Q: What is the starting design, and how does it sit on its target?

The target is the REDY-like protein HapK from Mycobacteriaceae: MPISAVNTFRLRSGVTAEQFERFSADLDRPTCLAFDVVLGFEVYLVDGADGASEATGDVTGASADVVEIMTVSSWPEWERVRDSSPELKPVVQRFDELVEPGSVATLLTRKTTLPQEI

The starting binder is a nanobody: QVQLQESGGGSVQAGGSLRLSCVASGSISDIRLVDWYRQAPGKQRELVAGIISSGSTMYGDFVKGRFTISRDNAKNTVYLQMDSLKPEDTAVYYCAAQLWGPPWTNDLYWGHGTQVTVSS

A: All structures and effects on binding here are computed predictions, not measurements. Numbering is sequential along each chain, not by an antibody scheme.

In CDR1, binder Arg32 forms a salt bridge with target Asp96 and lies against Val92. In CDR2, Ile52 rests on target Asp96 and Glu97, Ser53 and Ser56 hydrogen-bond to Gln93 and Glu97 respectively, and Met58 meets Arg12. In CDR3, Trp100 covers target Lys89, Val92 and Gln93, Trp104 meets Arg82 and Val92, and Asn106 touches Val104.

Q: What does the binder mutation Gly101Lys do in CDR3?

A: It ranks worse. Gly101 has no steady target contact, and with lysine the complex cannot be placed reliably. Lost backbone freedom might matter, but the contacts offer no explanation.

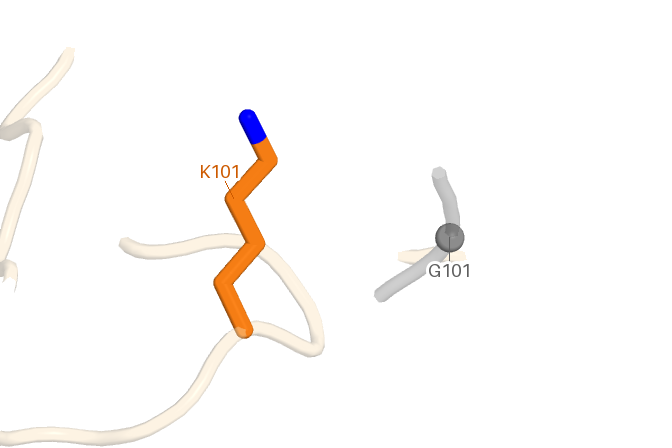
Gly101Lys overlaid on the earlier pose, with the old side chain gray, the new one orange and no target residue (blue in close-ups) near enough to draw. These views use one predicted model apiece and draw its polar contacts as dashes; the text counts only contacts that most of the models share.

Q: And Ser54Thr, in CDR2?

A: Predicted affinity is higher. Serine only grazes target Gln93 and Glu97, whereas threonine packs against Gln93, plausibly helped by its extra methyl group. Binder Met58 also gains contact with target Glu97, and binder Asp61 hydrogen-bonds to target Ser13. This becomes the template for further mutations.

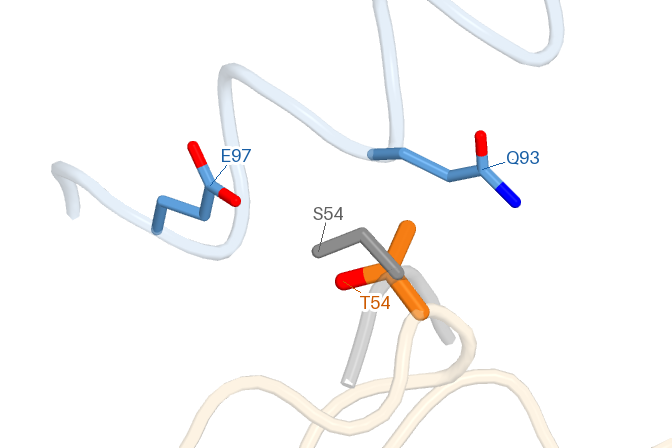
Ser54Thr beside target Gln93 and Glu97.

Q: What about Arg32Trp/Gln98Leu/Pro103Lys/Leu108Trp?

A: The variant is expected to be a much weaker binder, with no dependable pose. Tryptophan cannot replace Arg32's salt bridge to target Asp96, a likely cost. However, Leu108's packing against target Pro101 and Gly102 is also at stake, along with the light contacts of Gln98 and Pro103.

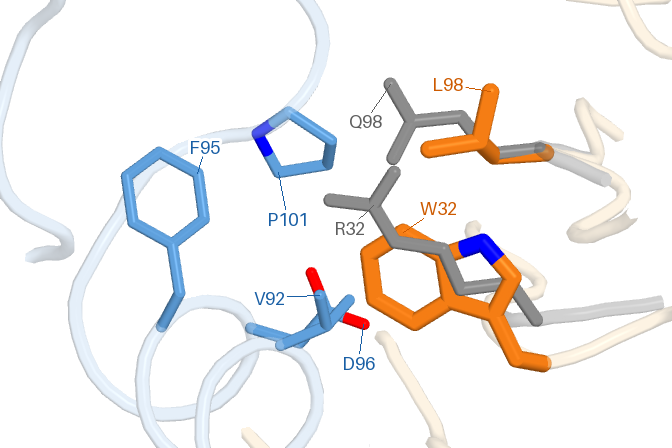
Arg32Trp and Gln98Leu overlaid on the earlier pose, near target Val92, Phe95, Asp96 and Pro101.

Q: How does Ile52Leu/Ser56Ala/Met58Leu fare?

A: It ranks far worse, and its placement is uncertain. All three original CDR2 residues contact target Glu97. Alanine lacks Ser56's hydrogen-bonding hydroxyl, and the leucines may fit differently against target Asp96 and Arg12.

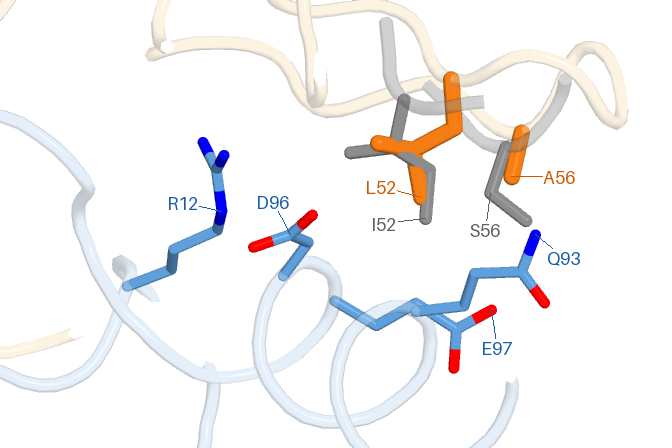
Ile52Leu and Ser56Ala overlaid on the earlier pose, near target Arg12, Gln93, Asp96 and Glu97.

Q: What happens with Leu33Ile/Thr54Ser/Met58Phe?

A: It is predicted to bind far more weakly, without a settled pose. It undoes the helpful threonine, moves the branch point of the residue touching target Asp96 and Pro101, and replaces flexible Met58, beside target Arg12 and Glu97, with a rigid ring. Each could contribute.

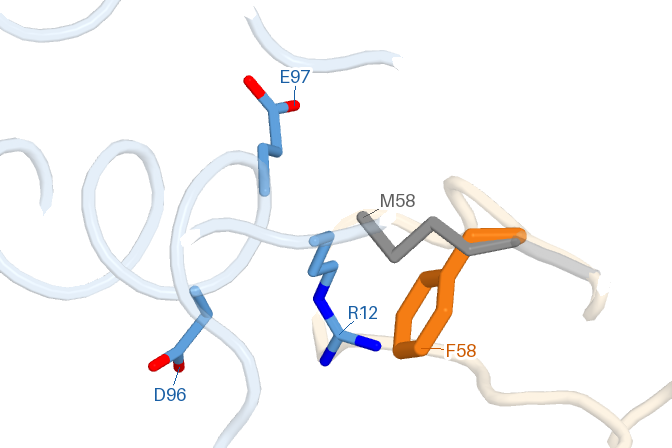
Met58Phe overlaid on the earlier pose, near target Arg12, Asp96 and Glu97.

Q: And Asp35Glu/Trp104Tyr/Leu108Tyr?

A: This is computed to be strongly unfavorable, and no reliable arrangement emerges. In the template, Asp35 forms a salt bridge with target Arg12; glutamate keeps the charge but may be too long. The tyrosines also bring hydroxyls to positions that pack against target Arg82, Pro101 and Gly102.

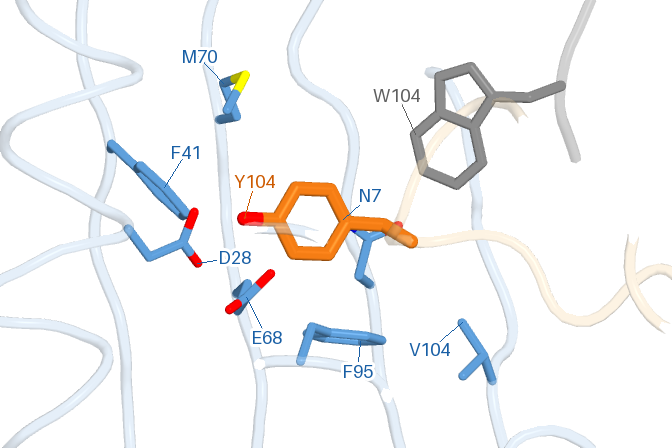
Trp104Tyr overlaid on the earlier pose, with target residues including Phe41, Met70 and Phe95.

Q: What does Gly101Lys do now that Thr54 is present?

A: It ranks far worse than the template. Again the glycine has no steady contact to lose and the variant's pose is uncertain, leaving the cause unclear.

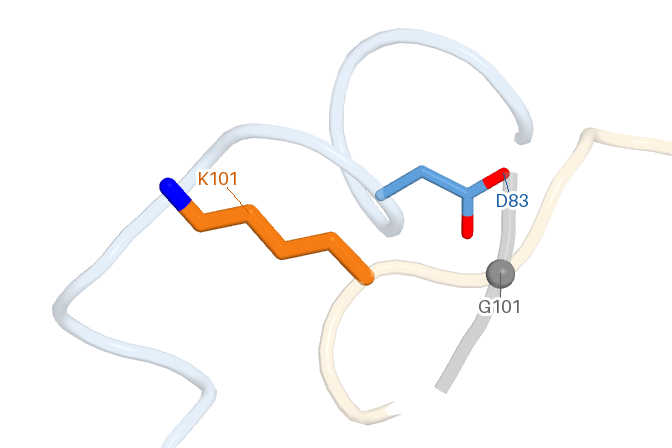
Gly101Lys near target Asp83.

Q: How about Arg32Ala/Asp35Phe/Asn106Pro/Leu108Val?

A: Predicted affinity is much lower, with no trustworthy pose. The side chains that pair with target Asp96 and Arg12 both lose their charge, probably a substantial cost. Residues touching target Pro101, Gly102 and Val104 change too.

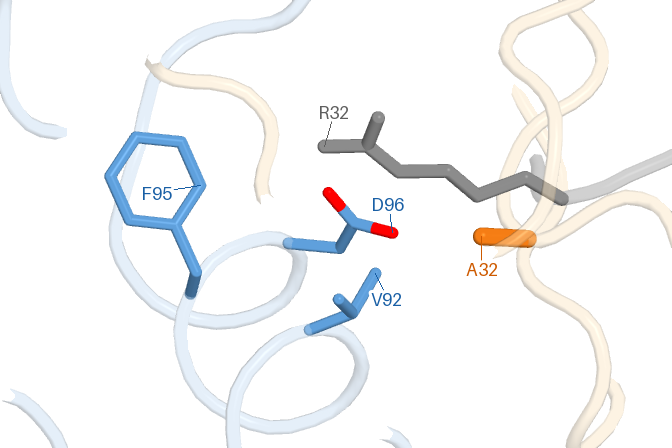
Arg32Ala near target Val92, Phe95 and Asp96.

Q: What comes of Asp35Glu/Pro102Leu/Pro103Glu?

A: A much weaker binder is expected, and its position is unresolved. The partner of target Arg12 is lengthened again, and two prolines beside target Asp83 disappear. That could loosen CDR3 while bringing a repelling negative charge near the aspartate.

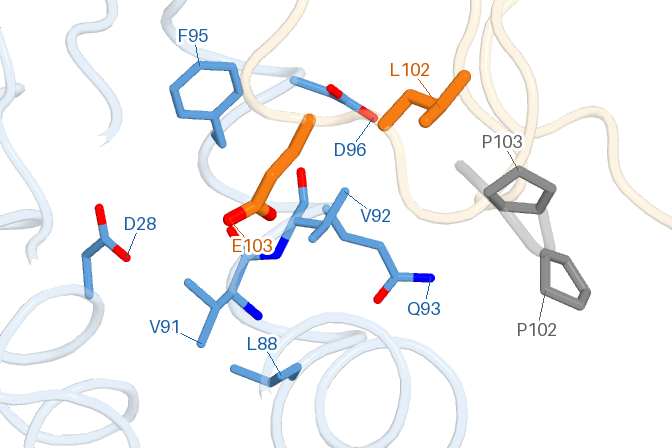
Pro102Leu and Pro103Glu overlaid on the earlier pose, with target residues including Val91, Val92 and Phe95.

Q: And Ile52Tyr/Thr54Arg/Pro102Val?

A: It ranks far worse and cannot be positioned with confidence. Ile52 and Thr54 sit against target Asp96, Glu97 and Gln93, where larger side chains may crowd the helix. The proline touching target Asp83 is replaced as well.

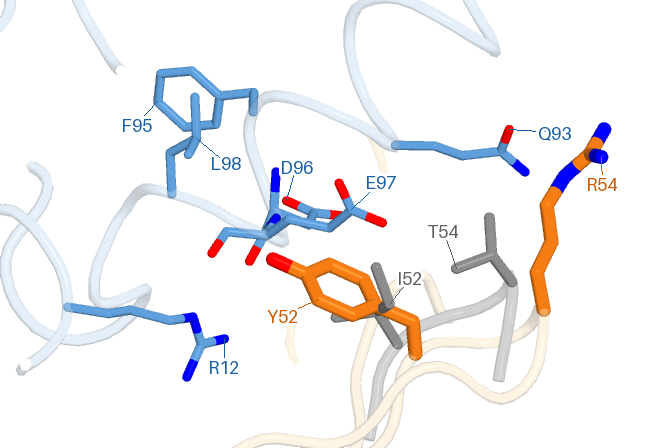
Ile52Tyr and Thr54Arg overlaid on the earlier pose, with target residues including Gln93, Asp96 and Glu97.

Q: What does Ile52Val/Ser56His/Pro102Arg/Trp104Phe do?

A: It is predicted to bind more tightly and becomes the template. Where Trp104 contacted target Arg82, phenylalanine also reaches Val91, Val92 and Phe95, suggesting that a smaller, nonpolar ring suits this hydrophobic patch. Val52 keeps contact with target Asp96, and His56 packs against Glu97 in place of serine's hydrogen bond.

Binder Thr54 now hydrogen-bonds to target Glu97 and Pro103 meets target Val92, while Ser53 and Asp61 lose their hydrogen bonds and Met58 leaves Glu97. Arg102 trades proline's contact with target Asp83 for a potentially repulsive position near Arg82. No mutation can be credited alone.

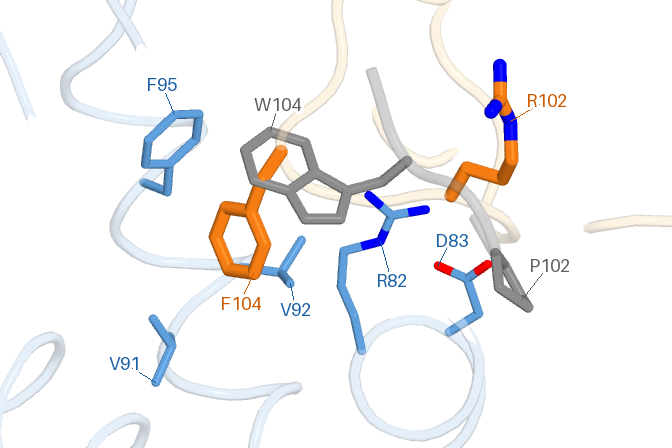
Trp104Phe and Pro102Arg, with the old binder overlaid on the new pose, near target Arg82, Asp83, Val91, Val92 and Phe95.

Q: How does Thr54Ser/His56Arg/Arg102Lys/Asn106Asp compare?

A: It is computed to be strongly unfavorable. Ser54 keeps the hydrogen bond to target Glu97 but loses the packing against Gln93. Arg56 still meets target Glu97 but approaches Arg94, which may repel it. Lys102 only brushes target Asp83, and Asp106 touches target Gly102 instead of Val104.

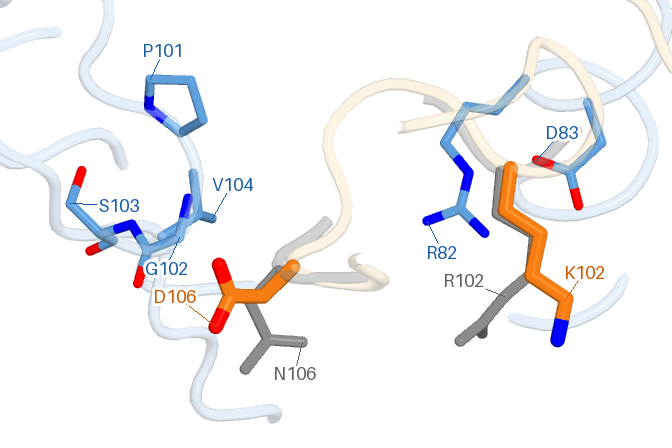
Asn106Asp and Arg102Lys, with target residues including Arg82, Asp83, Gly102 and Val104.

Q: What about Ser53Asn/Gln98Ala/Gly101Lys?

A: Predicted affinity is higher, making this the template. The mutated residues' contacts do little to explain it: position 53 still skims target Gln93, position 101 still skims Asp83, and Ala98 gives up glutamine's faint contacts. Elsewhere, binder Leu47 gains target Arg12 and Glu100, and Met58 regains Glu97, while Thr54 loses Gln93 and Glu97. A shift in seating may be responsible. Gly101Lys was unfavorable alone on both earlier templates, so its effect appears to depend on context.

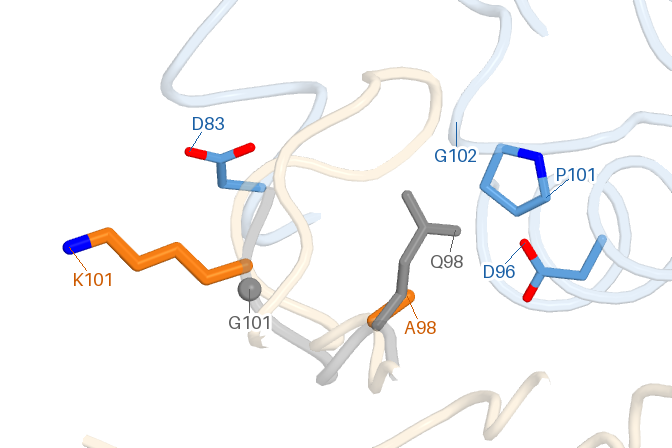
Gln98Ala and Gly101Lys near target Asp83, Asp96, Pro101 and Gly102.

Q: And Arg32Lys/Asp35Pro/Tyr59Asp/Pro103Arg?

A: This ranks far worse, with no convincing pose. Proline removes the salt bridge to target Arg12, and lysine may not reproduce arginine's pairing with Asp96. A long, charged side chain also replaces Pro103, which nestles against target Arg82, Asp83 and Val92. Tyr59 has only a faint contact with target Ser13 to lose.

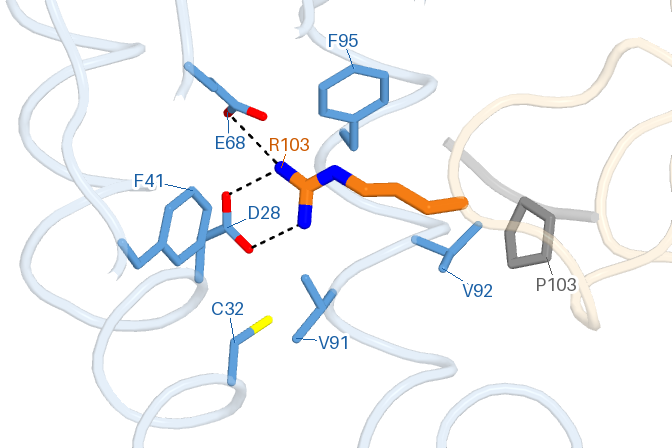
Pro103Arg, with target residues including Val91, Val92 and Phe95.

Q: What happens with Gly50Thr/Arg102Lys/Phe104His?

A: Much weaker binding is predicted, and the pose is uncertain. Polar histidine probably suits target Val91, Val92 and Phe95 less well than phenylalanine. Threonine also adds bulk near target Arg12, and lysine replaces Arg102, which in this template has a backbone hydrogen bond with target Asp83.

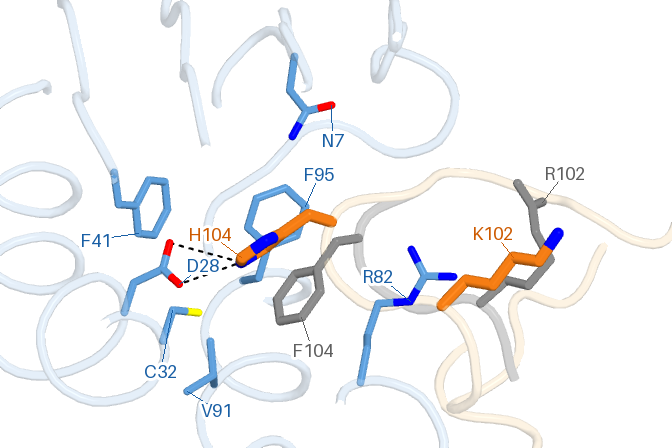
Phe104His and Arg102Lys, with target residues including Arg82, Val91 and Phe95.

Q: How does Arg32Asn/Asp35Gly/Asn106Arg/Leu108Pro fare?

A: It is computed to be highly unfavorable, with no reliable placement. Neither asparagine nor glycine can keep the salt bridges to target Asp96 and Arg12. Arginine also replaces Asn106, which hydrogen-bonds to the backbone of target Val104, and proline at the lightly contacting position 108 could distort CDR3.

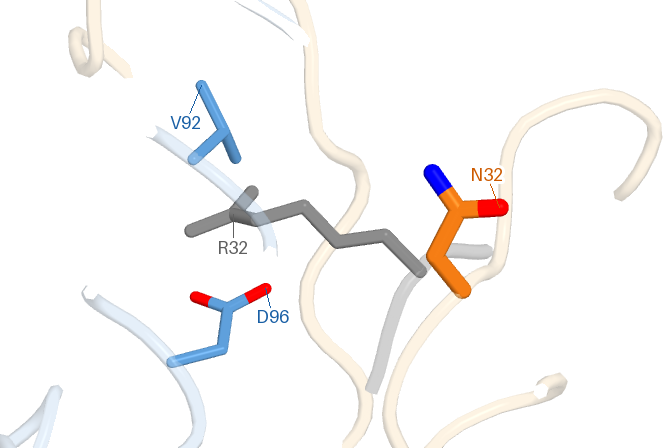
Arg32Asn overlaid on the earlier pose, near target Val92 and Asp96.

Q: And Leu33Asp/Asn53Phe/His56Tyr/Thr105Ile?

A: The variant is expected to be a far weaker binder, and its orientation is unclear. Leu33 lies against target Asp96 and Pro101, so aspartate there could both lose packing and be repelled. The other mutations enlarge His56, which meets target Glu97, and two residues that scarcely reach the target.

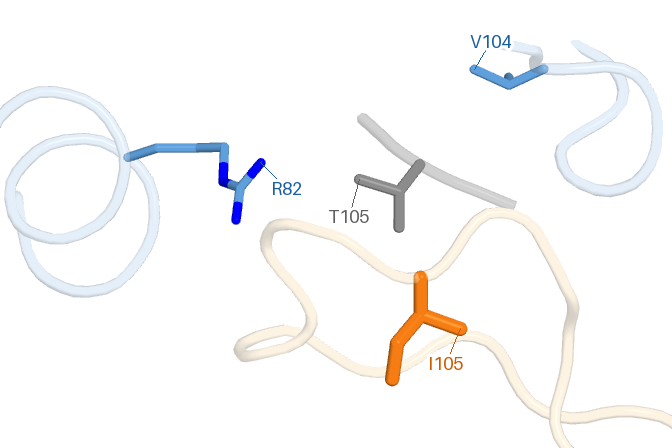
Thr105Ile overlaid on the earlier pose, near target Arg82 and Val104.

Q: What does Asn53Ser/His56Ser/Arg102Pro/Phe104Trp do?

A: Restoring these starting residues ranks far worse. Ser53 still only grazes target Gln93, Ser56 regains its hydrogen bond to Glu97, and Pro102 rests on Asp83. Binder Thr54 and Asp61 recover hydrogen bonds too. But Trp104 holds only target Val92, losing Arg82, Val91 and Phe95; binder Leu47 leaves target Arg12 and Glu100, and Val52 leaves Glu97. The lost packing seems to outweigh the added hydrogen bonds.

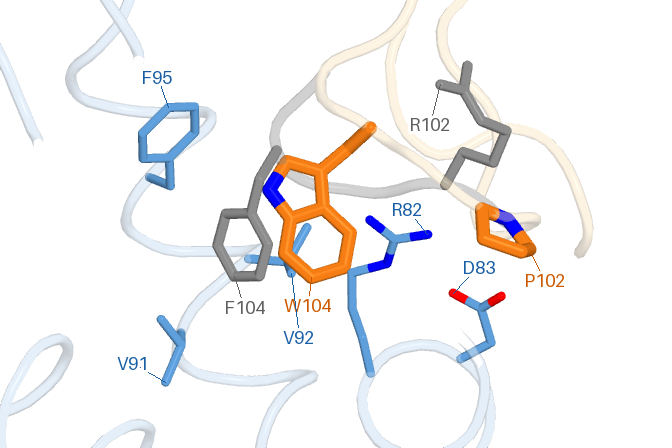
Phe104Trp and Arg102Pro near target Arg82, Asp83, Val91, Val92 and Phe95.

Q: Which design is best overall?

A: The template carrying Ile52Val/Ser53Asn/Ser54Thr/Ser56His/Gln98Ala/Gly101Lys/Pro102Arg/Trp104Phe ranks far better than the start, and its interface is predicted with confidence.

Its sequence is: QVQLQESGGGSVQAGGSLRLSCVASGSISDIRLVDWYRQAPGKQRELVAGIVNTGHTMYGDFVKGRFTISRDNAKNTVYLQMDSLKPEDTAVYYCAAALWKRPFTNDLYWGHGTQVTVSS

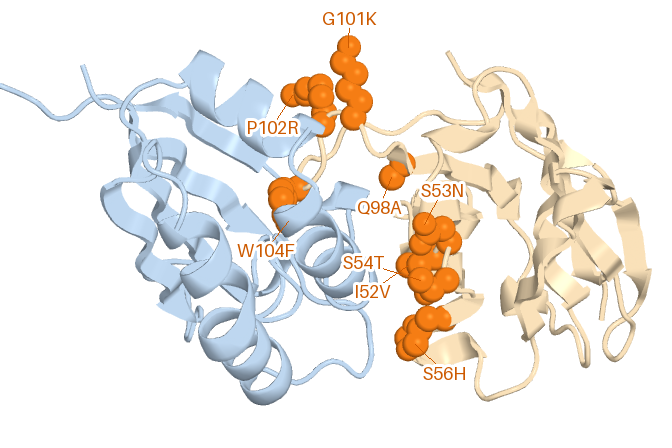
The whole final complex, with the target pale blue, the binder pale orange and side chains that differ from the start as orange spheres.

Q: What does this target want from a binder?

A: The predictions favor a nonpolar ring at binder position 104, with phenylalanine against target Arg82, Val91, Val92 and Phe95. Nearby, Pro103 and Trp100 help cover target Val92. They also favor keeping two salt bridges, binder Arg32 to target Asp96 and binder Asp35 to target Arg12. Every variant changing either ranks far worse, though always with other mutations present.

Around these, the favored design packs aliphatic Leu33, Leu47, Val52 and Met58 against target Arg12, Asp96, Glu97, Glu100 and Pro101, with His56 on Glu97. Polar binder Tyr37 and Asn106 hydrogen-bond to the backbone of target Gly102 and Val104 respectively. Threonine is preferred to serine at binder position 54, the only gain isolated to one mutation.

More tentatively, the predictions argue against bulky residues at binder positions 52 and 54, polar rings at 104, an acid at 33 and arginine at 56. Like charges nearby are not always ruled out, since binder Arg102 remains close to target Arg82, but extra hydrogen bonds appear a poor trade for lost packing.